The target is the CENP-V/GFA domain-containing protein from leotiomyceta, a large group of fungi, and the binder is a minibinder of 84 residues. Every structure, gain, loss and neutral result described here is a computational estimate, not a laboratory measurement.

Target sequence: MDASCQCATISFRTPTSKPLAIYICHCRECRKQSSSAFGVSAIFPYFELPAHLRPQLGCYVRETSTPGKRLKCYFCRLCGVRVLHFSVTVKANGDEGKDEEELPDSTVSVKGGCLDEVVEVLPAASLVRGISSGSESVKDAEEVIAKKNVQDVQRWDEEPDDGF

Starting design: GGYGSMPPLELMGAVTNMFDDPEIRSLMIEISRDMVEYSEEEKREIFSLMARILEAEDNGDTKRARELIEELMEKNREFIERNQ

Computed backbone of the complex, before any changes:
């Protein structure tokens, strides 16, 4: 799939035309990451962005609840848009830990808003309920999804071009 | 990591549900159980093959999908022996 930040400075292709999954998460971290009521992530097998994009990328790094793991969140330095994130496990080199080695996880999360075709893949990919940092019941998430499938209300105002 | 990422169990369930053929889905469930103990590099290879199978199916390339399924089965057998 073709992907880009808002200004197109960070432009790339995903390794496959279909993600492994679409992840929709309403947790606080995902809301803050996307500046939205929820985050949308398309999950792919781990891949690296082309090396020539490195000067235009910023990286926000935070620790996760899993010891020894860091979440690396890449964004465009020009327009600020987050484009992807993945976890790494930090391994000390056997040479006295002078050089830390980061071992990436098997998957990477591409921010769904950066995918040119994300809207086209949402119905085709598995809809997965997010687990917030405050934890939500799986049963509650399933009930919410089922109610959305019965209700066709997408917007309260029903005007096609008023996504405000 | 953390709640910015899909939990491993939910990820495996979501991935296997992408396959609509019951025999293929059953195979993916078995592989997903086998791979719990694999290294992240080994998991990446498995996920890469699964993603390529999904792509081939979406393109209607059933011959390519079968070739990739065979490759996936062979790779998983190799990893089972490596990880016991």
């Amino acid at each position: 799939m073709d992907a880009s930040c808002q200004c197109a400075t960070i432009s790339f292709r995903t390794p496959t035309s279909k993600p492994l999954a679409i992840y929709i998460c309403h947790c606080r971290e995902c809301r803050k990451q996307s500046s939205s009521a929820f985050g949308v992530s398309a999950i792919f097998p781990y891949f690296e962005l082309p090396a020539h994009l490195r000067p235009q990328l910023g990286c926000y790094v935070r620790e996760t609840s899993t010891p020894g793991k860091r979440l690396k969140c890449y964004f465009c330095r020009l327009c600020g848009v987050r484009v992807l994130h993945f976890s790494v496990t930090v391994k000390a080199n056997g040479d006295e830990g002078k050089d830390e080695e980061e071992l990436p996880d098997s998957t990477v999360s591409v921010k769904g808003g950066c995918l040119d075709e994300v809207v086209e893949v949402l119905p085709a990919a598995s809809l997965v309920r997010g687990i917030s940092s405050g934890s939500e019941s799986v049963k509650d998430a399933e009930e919410v999804i089922a109610k959305k499938n019965v209700q066709d209300v997408q917007r309260w105002d029903e005007e096609p071009d008023d996504g405000f | 990591g953390g709640y910015g990422s899909m939990p491993p169990l939910e990820l495996m369930g979501a991935v296997t549900n992408m396959f609509d053929d019951p025999e293929i889905r059953s195979l993916m469930i078995e592989i997903s159980r086998d791979m719990v103990e694999y290294s992240e590099e080994e998991k990446r290879e498995i996920f890469s093959l699964m993603a390529r199978i999904l792509e081939a199916e979406d393109n209607g390339d059933t011959k390519r999908a079968r070739e990739l399924i065979e490759e996936l089965m062979e790779k998983n057998r190799e990893f089972i022996e490596r990880n016991q």

In its modelled pose, the starting design meets the target with an N-terminal loop and two helices. In the loop, the backbones of Gly4 and Ser5 hydrogen-bond to target His85 and Tyr23, and Met6 rests against Tyr23. From helix 1, Leu11 covers target Ile43 and Val15 covers Leu20. Helix 3 supplies the longest stretch. Phe47 sits among target Leu20, Pro45, Ser106 and Thr107, with Ser48 and Ala51 close by. Around this greasy center lie polar contacts: Glu40 hydrogen-bonds to Ser106 despite having the like-charged Asp105 nearby, Arg44 lies on Tyr46 and Ser106, Glu55 hydrogen-bonds to Ser17, and Asp58 forms a salt bridge with Lys18. This design is the first current lead.

## Variant 1: Tyr3 and Glu10

The mutations are tyrosine 3 to aspartate and glutamate 10 to arginine. In the current lead, loop residue Tyr3 lightly touches target Cys25, Cys27, Cys30 and Arg62, while Glu10, on helix 1, has no lasting contact.

In silico, this double variant's affinity declines sharply relative to the current lead, which stays in place. The model finds no reliable pose, so no new contacts can be read. Losing the large aromatic side chain at position 3 may contribute, but the pair is not separated.

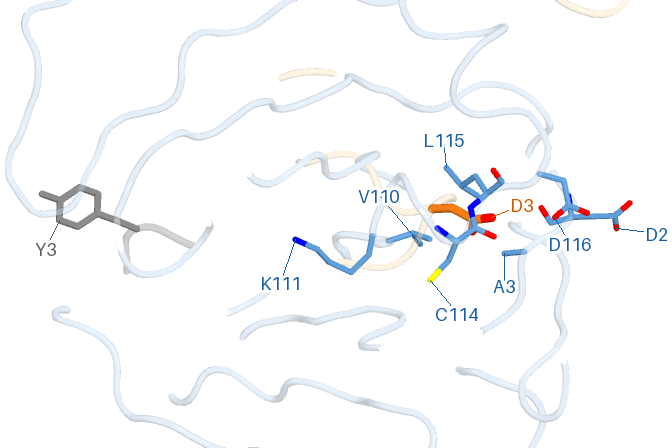
Tyrosine 3 to aspartate laid onto the earlier design's pose, with the old side chain gray, the new one orange and target residues, including Val110, Lys111 and Asp116, blue. These views use one predicted model apiece and draw its polar contacts as dashes; the text goes by what most predictions agree on, which may be fewer bonds.

## Variant 2: Met6 and Glu40

Here methionine 6 becomes glutamate and glutamate 40 becomes methionine. Met6 rests on target Tyr23. Glu40, on helix 3, hydrogen-bonds to both the side chain and backbone of Ser106, but also sits beside the like-charged Asp105.

Under these two mutations, the interface with the target is predicted to become much weaker, and the lead is unchanged. No dependable pose emerges. Methionine 40 would remove the like charge, yet it cannot replace the old side chain's hydrogen bonds, which is one plausible reason for the loss.

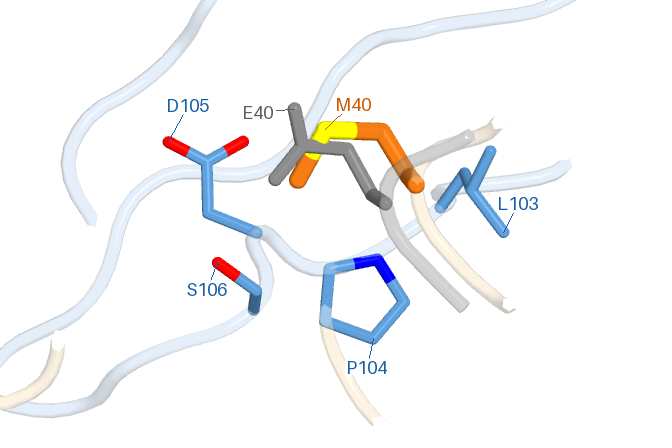
Glutamate 40 to methionine laid onto the earlier design's pose, near target Leu103, Pro104, Asp105 and Ser106.

## Variant 3: Phe47 and Asp58

Two helix 3 residues change: phenylalanine 47 to glutamate and aspartate 58 to glutamine. Phe47 fills the space among target Leu20, Pro45, Ser106 and Thr107, while Asp58 pairs with the positive charge of Lys18.

The predicted grip of this variant on the target loosens greatly, and the current lead stands. The modelled pose cannot be trusted in detail. A likely reason is that a charged side chain suits the greasy surface of Leu20 and Pro45 poorly; glutamine also lacks the charge needed for the salt bridge.

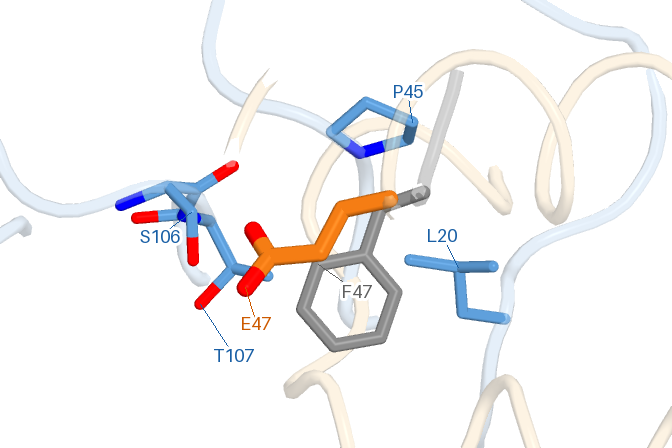
Phenylalanine 47 to glutamate laid onto the earlier design's pose, among target Leu20, Pro45, Ser106 and Thr107.

## Variant 4: Met6 and Arg44

The mutations are methionine 6 to tyrosine and arginine 44 to histidine. Met6 again starts against target Tyr23, and Arg44, on helix 3, lies along Tyr46 and Ser106.

It is this double variant whose binding to the target is assessed here, and that binding is predicted to be far weaker than that of the current lead, which is kept. With no settled pose, the replacement contacts remain unknown. Tyrosine is bulkier than methionine and histidine shorter than arginine, so either change of size may matter.

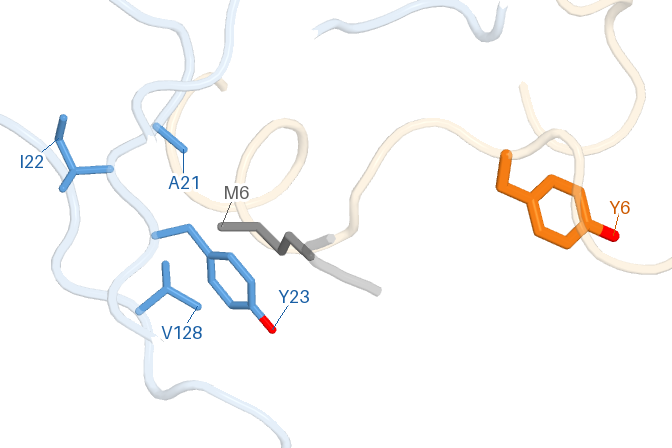
Methionine 6 to tyrosine laid onto the earlier design's pose, beside target Ala21, Ile22, Tyr23 and Val128.

## Variant 5: Ala51 and Glu55

Alanine 51 becomes valine and glutamate 55 becomes aspartate, both on helix 3. Ala51 nestles against target Thr16, Leu20 and Pro45. Glu55 lies on Thr16 and Ser17, hydrogen-bonding to the side chain and backbone of Ser17.

In silico, the affinity of this variant drops steeply relative to the current lead, which remains the reference. The prediction gives no firm placement. Both changes are modest in chemistry, but valine is larger than alanine and aspartate shorter than glutamate, so a close fit may be disturbed at either position.

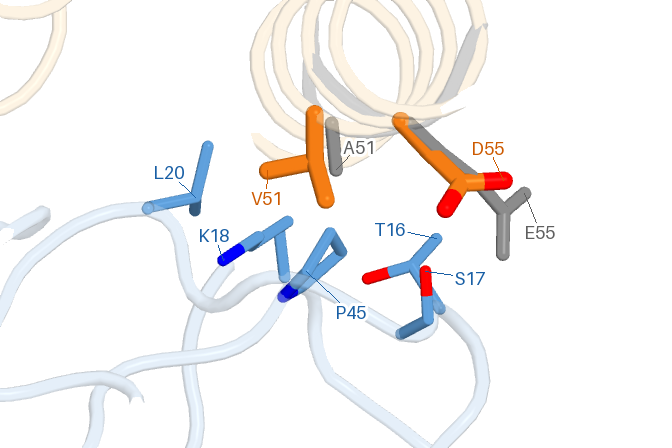
Alanine 51 to valine and glutamate 55 to aspartate laid onto the earlier design's pose, near target Thr16, Ser17, Lys18, Leu20 and Pro45.

## Variant 6: Arg52 and Glu55

This variant carries arginine 52 to glutamate and glutamate 55 to lysine. Arg52 only grazes target Thr16, whereas Glu55 holds Ser17 through its hydrogen bonds.

Under this pair of mutations, the interface with the target is predicted to become much weaker; the lead does not change. Again the pose is too uncertain to list contacts. Reversing the charge at position 55, close to target Lys18, is a plausible cause, though the change at Arg52 cannot be excluded.

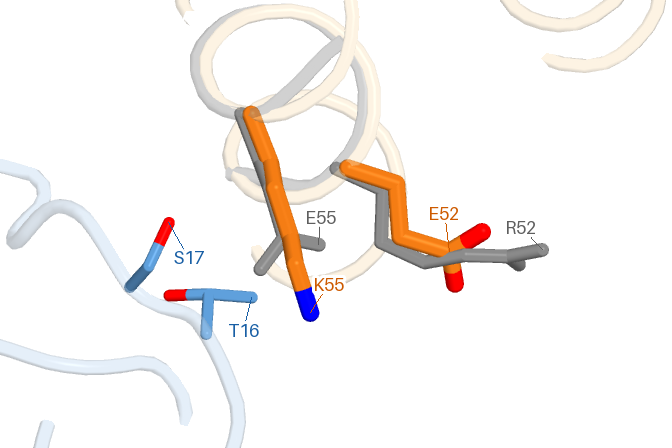
Arginine 52 to glutamate and glutamate 55 to lysine laid onto the earlier design's pose, near target Thr16 and Ser17.

## Variant 7: Tyr3 and Ala51

The mutations are tyrosine 3 to histidine in the loop and alanine 51 to leucine on helix 3. Tyr3 makes light contact with target Cys25, Cys27, Cys30 and Arg62; Ala51 sits against Thr16, Leu20 and Pro45.

The predicted grip of this variant on the target loosens severely, so neither mutation is carried forward. No pose is predicted with confidence. Leucine's greater bulk at position 51 may be hard to accommodate, but the histidine confuses the reading.

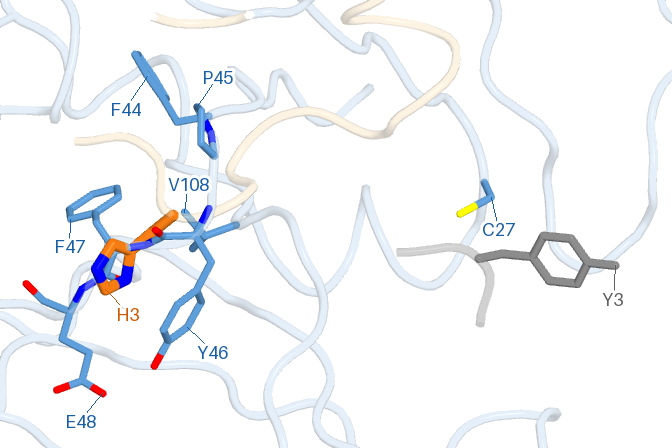
Tyrosine 3 to histidine laid onto the earlier design's pose, with target residues including Cys27, Pro45, Tyr46 and Val108.

## Variant 8: Tyr3 alone

Tyrosine 3 to histidine now appears by itself, starting from the same light contacts with the target's cysteines and Arg62.

It is the single histidine variant whose binding to the target is assessed here, and that binding is predicted to be far weaker than that of the current lead, which persists. This mutation is therefore enough to cause a large predicted loss. Histidine is smaller and more polar than tyrosine, but such light starting contacts do not explain the size of the effect, and the new pose is unreliable.

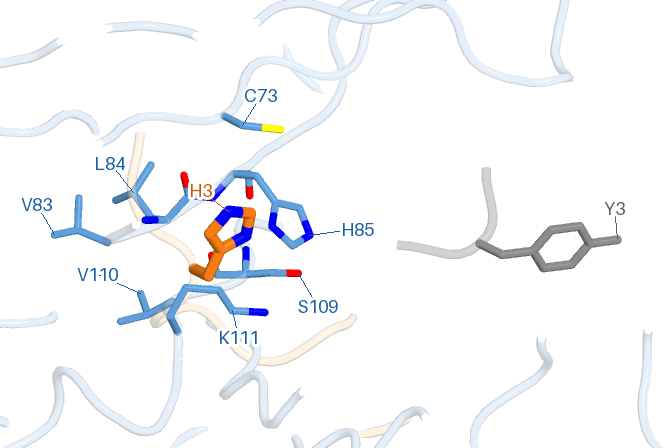
Tyrosine 3 to histidine laid onto the earlier design's pose, with target residues including Val83, His85, Val110 and Lys111.

## Variant 9: Ala51 alone

The single mutation is alanine 51 to arginine, at the helix 3 position facing target Thr16, Leu20 and Pro45.

In silico, the arginine variant's affinity falls heavily relative to the current lead, which is retained. The model cannot place the complex reliably. Because this mutation stands alone, the predicted loss belongs to it; a long, charged side chain probably fits poorly where a small one sat against Leu20 and Pro45.

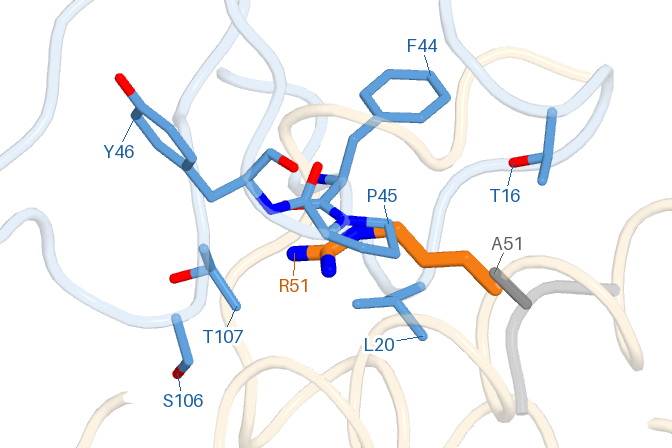
Alanine 51 to arginine laid onto the earlier design's pose, among target residues including Thr16, Leu20, Pro45 and Ser106.

## Variant 10: Ala14 and Asn17

On helix 1, alanine 14 becomes phenylalanine and asparagine 17 becomes histidine. Ala14 lightly touches target Leu20 and Ala21; Asn17 has no steady contact.

Under these mutations, the interface with the target is predicted to become much weaker, leaving the lead as it was. No credible pose shows what the new side chains do. The bulky aromatic ring at position 14 may crowd its surroundings, but the old contacts give little to go on.

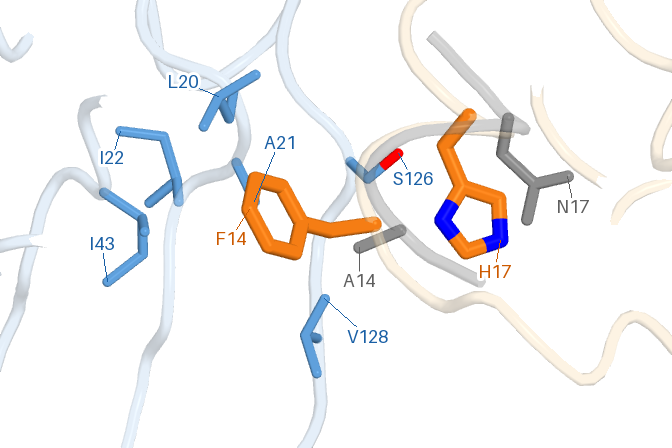
Alanine 14 to phenylalanine and asparagine 17 to histidine laid onto the earlier design's pose, near target residues including Leu20, Ala21, Ile43 and Ser126.

## Variant 11: Arg44 and Glu55

Arginine 44 becomes tyrosine and glutamate 55 becomes glutamine. On the target, Arg44 covers Tyr46 and Ser106, and Glu55 hydrogen-bonds to Ser17.

The predicted grip of this variant on the target loosens greatly, and the current lead is kept. Its pose is not resolved. Glutamine keeps polarity and similar length but loses the negative charge, while tyrosine loses arginine's positive charge; either loss may contribute.

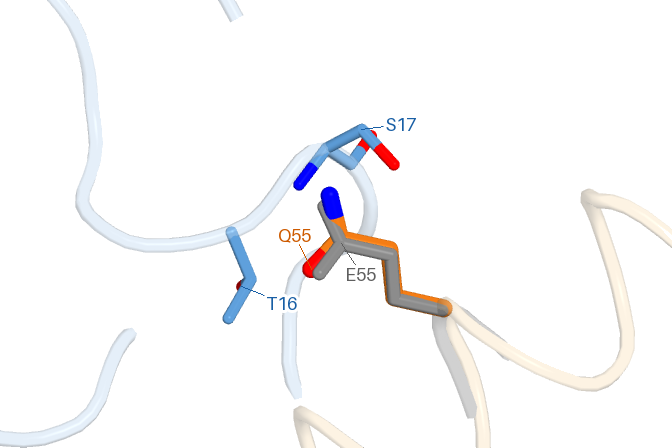
Glutamate 55 to glutamine laid onto the earlier design's pose, beside target Thr16 and Ser17.

## Variant 12: Glu10 and Arg44

Glutamate 10 becomes asparagine, and arginine 44 again becomes tyrosine. Glu10 has no steady target contact; Arg44 lies on target Tyr46 and Ser106.

It is this double variant whose binding to the target is assessed here, and that binding is predicted to be weaker than that of the current lead, a plain loss rather than a large one. The lead remains. No new contacts can be assigned, but losing the charged arginine is a possible reason.

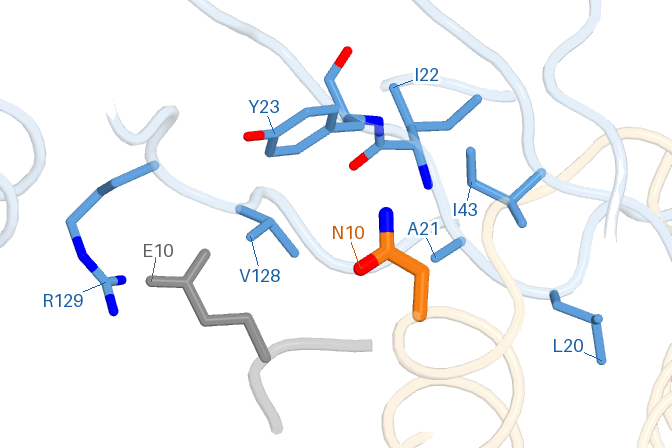
Glutamate 10 to asparagine laid onto the earlier design's pose, near target residues including Leu20, Tyr23, Ile43 and Arg129.

## Variant 13: Pro7 and Arg44

The mutations are proline 7 to asparagine and arginine 44 to glutamine. Pro7, in the loop, brushes target Tyr23, while Arg44 covers Tyr46 and Ser106.

In silico, this variant's affinity declines sharply relative to the current lead, which is unchanged. The complex has no trustworthy predicted arrangement. Glutamine is polar but shorter than arginine and uncharged, so it may be a poor substitute; the part played by position 7 is unclear.

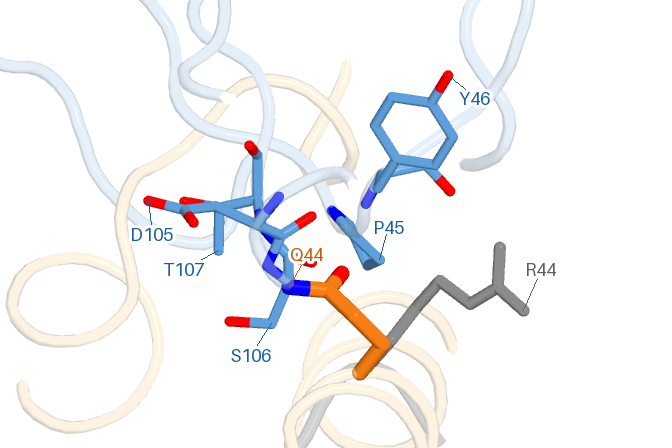
Arginine 44 to glutamine laid onto the earlier design's pose, near target residues including Tyr46, Asp105 and Ser106.

## Variant 14: Ser5 alone

Serine 5 becomes threonine. In the current lead, this loop residue's backbone hydrogen-bonds to target Tyr23.

Under serine 5 to threonine, the interface with the target is predicted to become stronger, and this variant becomes the current lead. The pose shifts: Thr5 lies lightly against target Tyr23, Leu71, His85 and Ser87, and binder Tyr3 now covers Ser65. Threonine's extra methyl group may help it fill this space, though such light contacts explain the gain only in part.

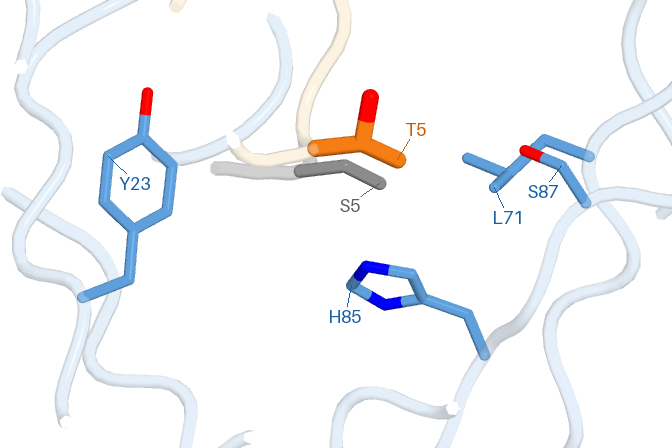
Serine 5 to threonine, near target Tyr23, Leu71, His85 and Ser87.

## Variant 15: Ala14 and Met18

With Thr5 retained, alanine 14 becomes methionine and methionine 18 becomes glutamine, both on helix 1. Ala14 lightly touches target Leu20 and Ala21, and Met18 rests on Ser126.

The predicted grip of this variant on the target tightens greatly, so both mutations join the current lead. Met14 now covers target Ala21 and Gln151. Gln18 lies on Asn149, and its side chain hydrogen-bonds to the backbone of Leu20, something methionine's side chain is poorly suited to do. The pose shifts too: Gly2 pairs with Ser65 backbone to backbone, Tyr3 moves from Ser65 to Phe164, and Thr5 meets Phe86. The gain cannot be divided between the two mutations.

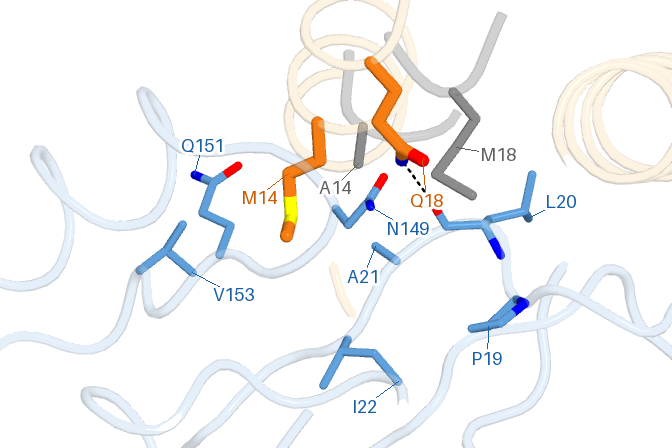
Alanine 14 to methionine and methionine 18 to glutamine, near target residues including Leu20, Ala21, Asn149 and Gln151.

## Variant 16: Pro7 and Glu55

Proline 7 becomes valine and glutamate 55 becomes alanine. In the new lead, Pro7 lies against target Phe164, and Glu55 still hydrogen-bonds to Ser17.

It is this double variant whose binding to the target is assessed here, and that binding is predicted to be far weaker than that of the current lead, which is kept. Val7 has no steady contact, and Ala55 only skims Ser17 and Lys18. The loop contacts of Gly2, Tyr3 and Thr5 with Ser65, Phe164 and Phe86 also disappear, although Met14 gains Tyr23. Alanine's inability to replace glutamate's side-chain hydrogen bonds is a likely part of the loss.

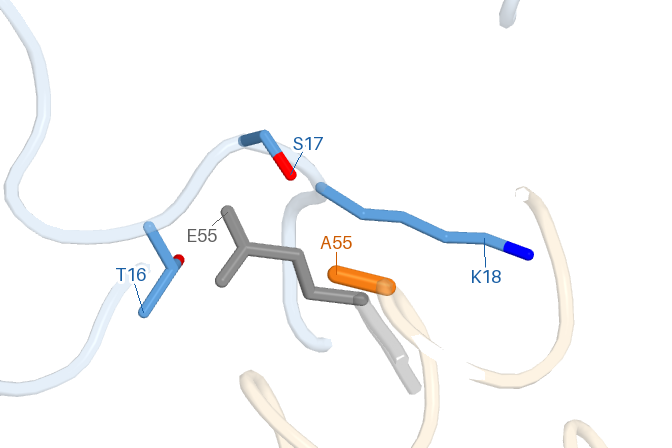
Glutamate 55 to alanine, near target Thr16, Ser17 and Lys18.

## The final design

The best design overall is the one from variant 15, carrying threonine 5, methionine 14 and glutamine 18. Its predicted binding is far stronger than that of the starting design, and its modelled interface is confident.

Final design: GGYGTMPPLELMGMVTNQFDDPEIRSLMIEISRDMVEYSEEEKREIFSLMARILEAEDNGDTKRARELIEELMEKNREFIERNQ

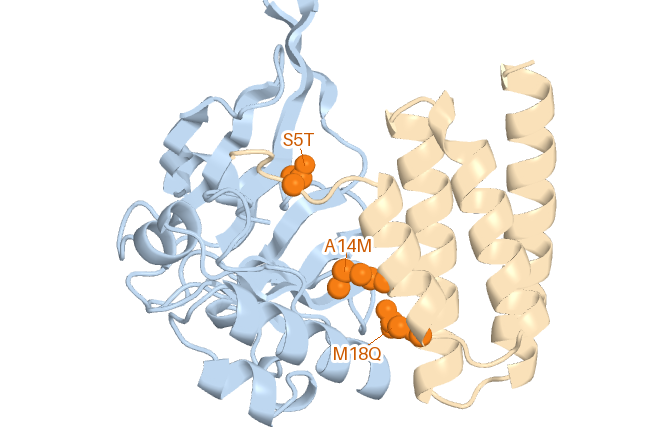
The whole final complex, with the target pale blue, the binder pale orange and the side chains that differ from the start shown as orange spheres.

## What this target wants from a binder

The predictions favor a loop that lies closely along the target. In the final model, Tyr3 and Pro7 rest on target Phe164, Met6 reaches Tyr23, Ile43 and Phe164, and Thr5 meets Phe86 and Ser87. Keep tyrosine at position 3: histidine alone brings a large predicted loss. Threonine at position 5 is favored over serine on its own evidence. Changes at Met6 and Pro7 also accompany losses, but always alongside another mutation.

On helix 1, Leu11 and Val15 offer greasy side chains to target Leu20, with Leu11 also on Ile43. Methionine 14 and glutamine 18 are favored as a pair; phenylalanine 14 fared badly, though together with histidine 17.

On helix 3, the predictions favor a small residue at position 51. Arginine fails there alone, and valine and leucine fail in company. Phe47 suits the greasy patch around target Leu20 and Pro45, and glutamate there is best avoided. Keep Arg44 over Tyr46 and Ser106, Glu40 at Ser106, Glu55 at Ser17 and Asp58 at Lys18. Every replacement tried at these four positions coincides with a predicted loss, but each came with a second mutation, so their individual importance remains an inference.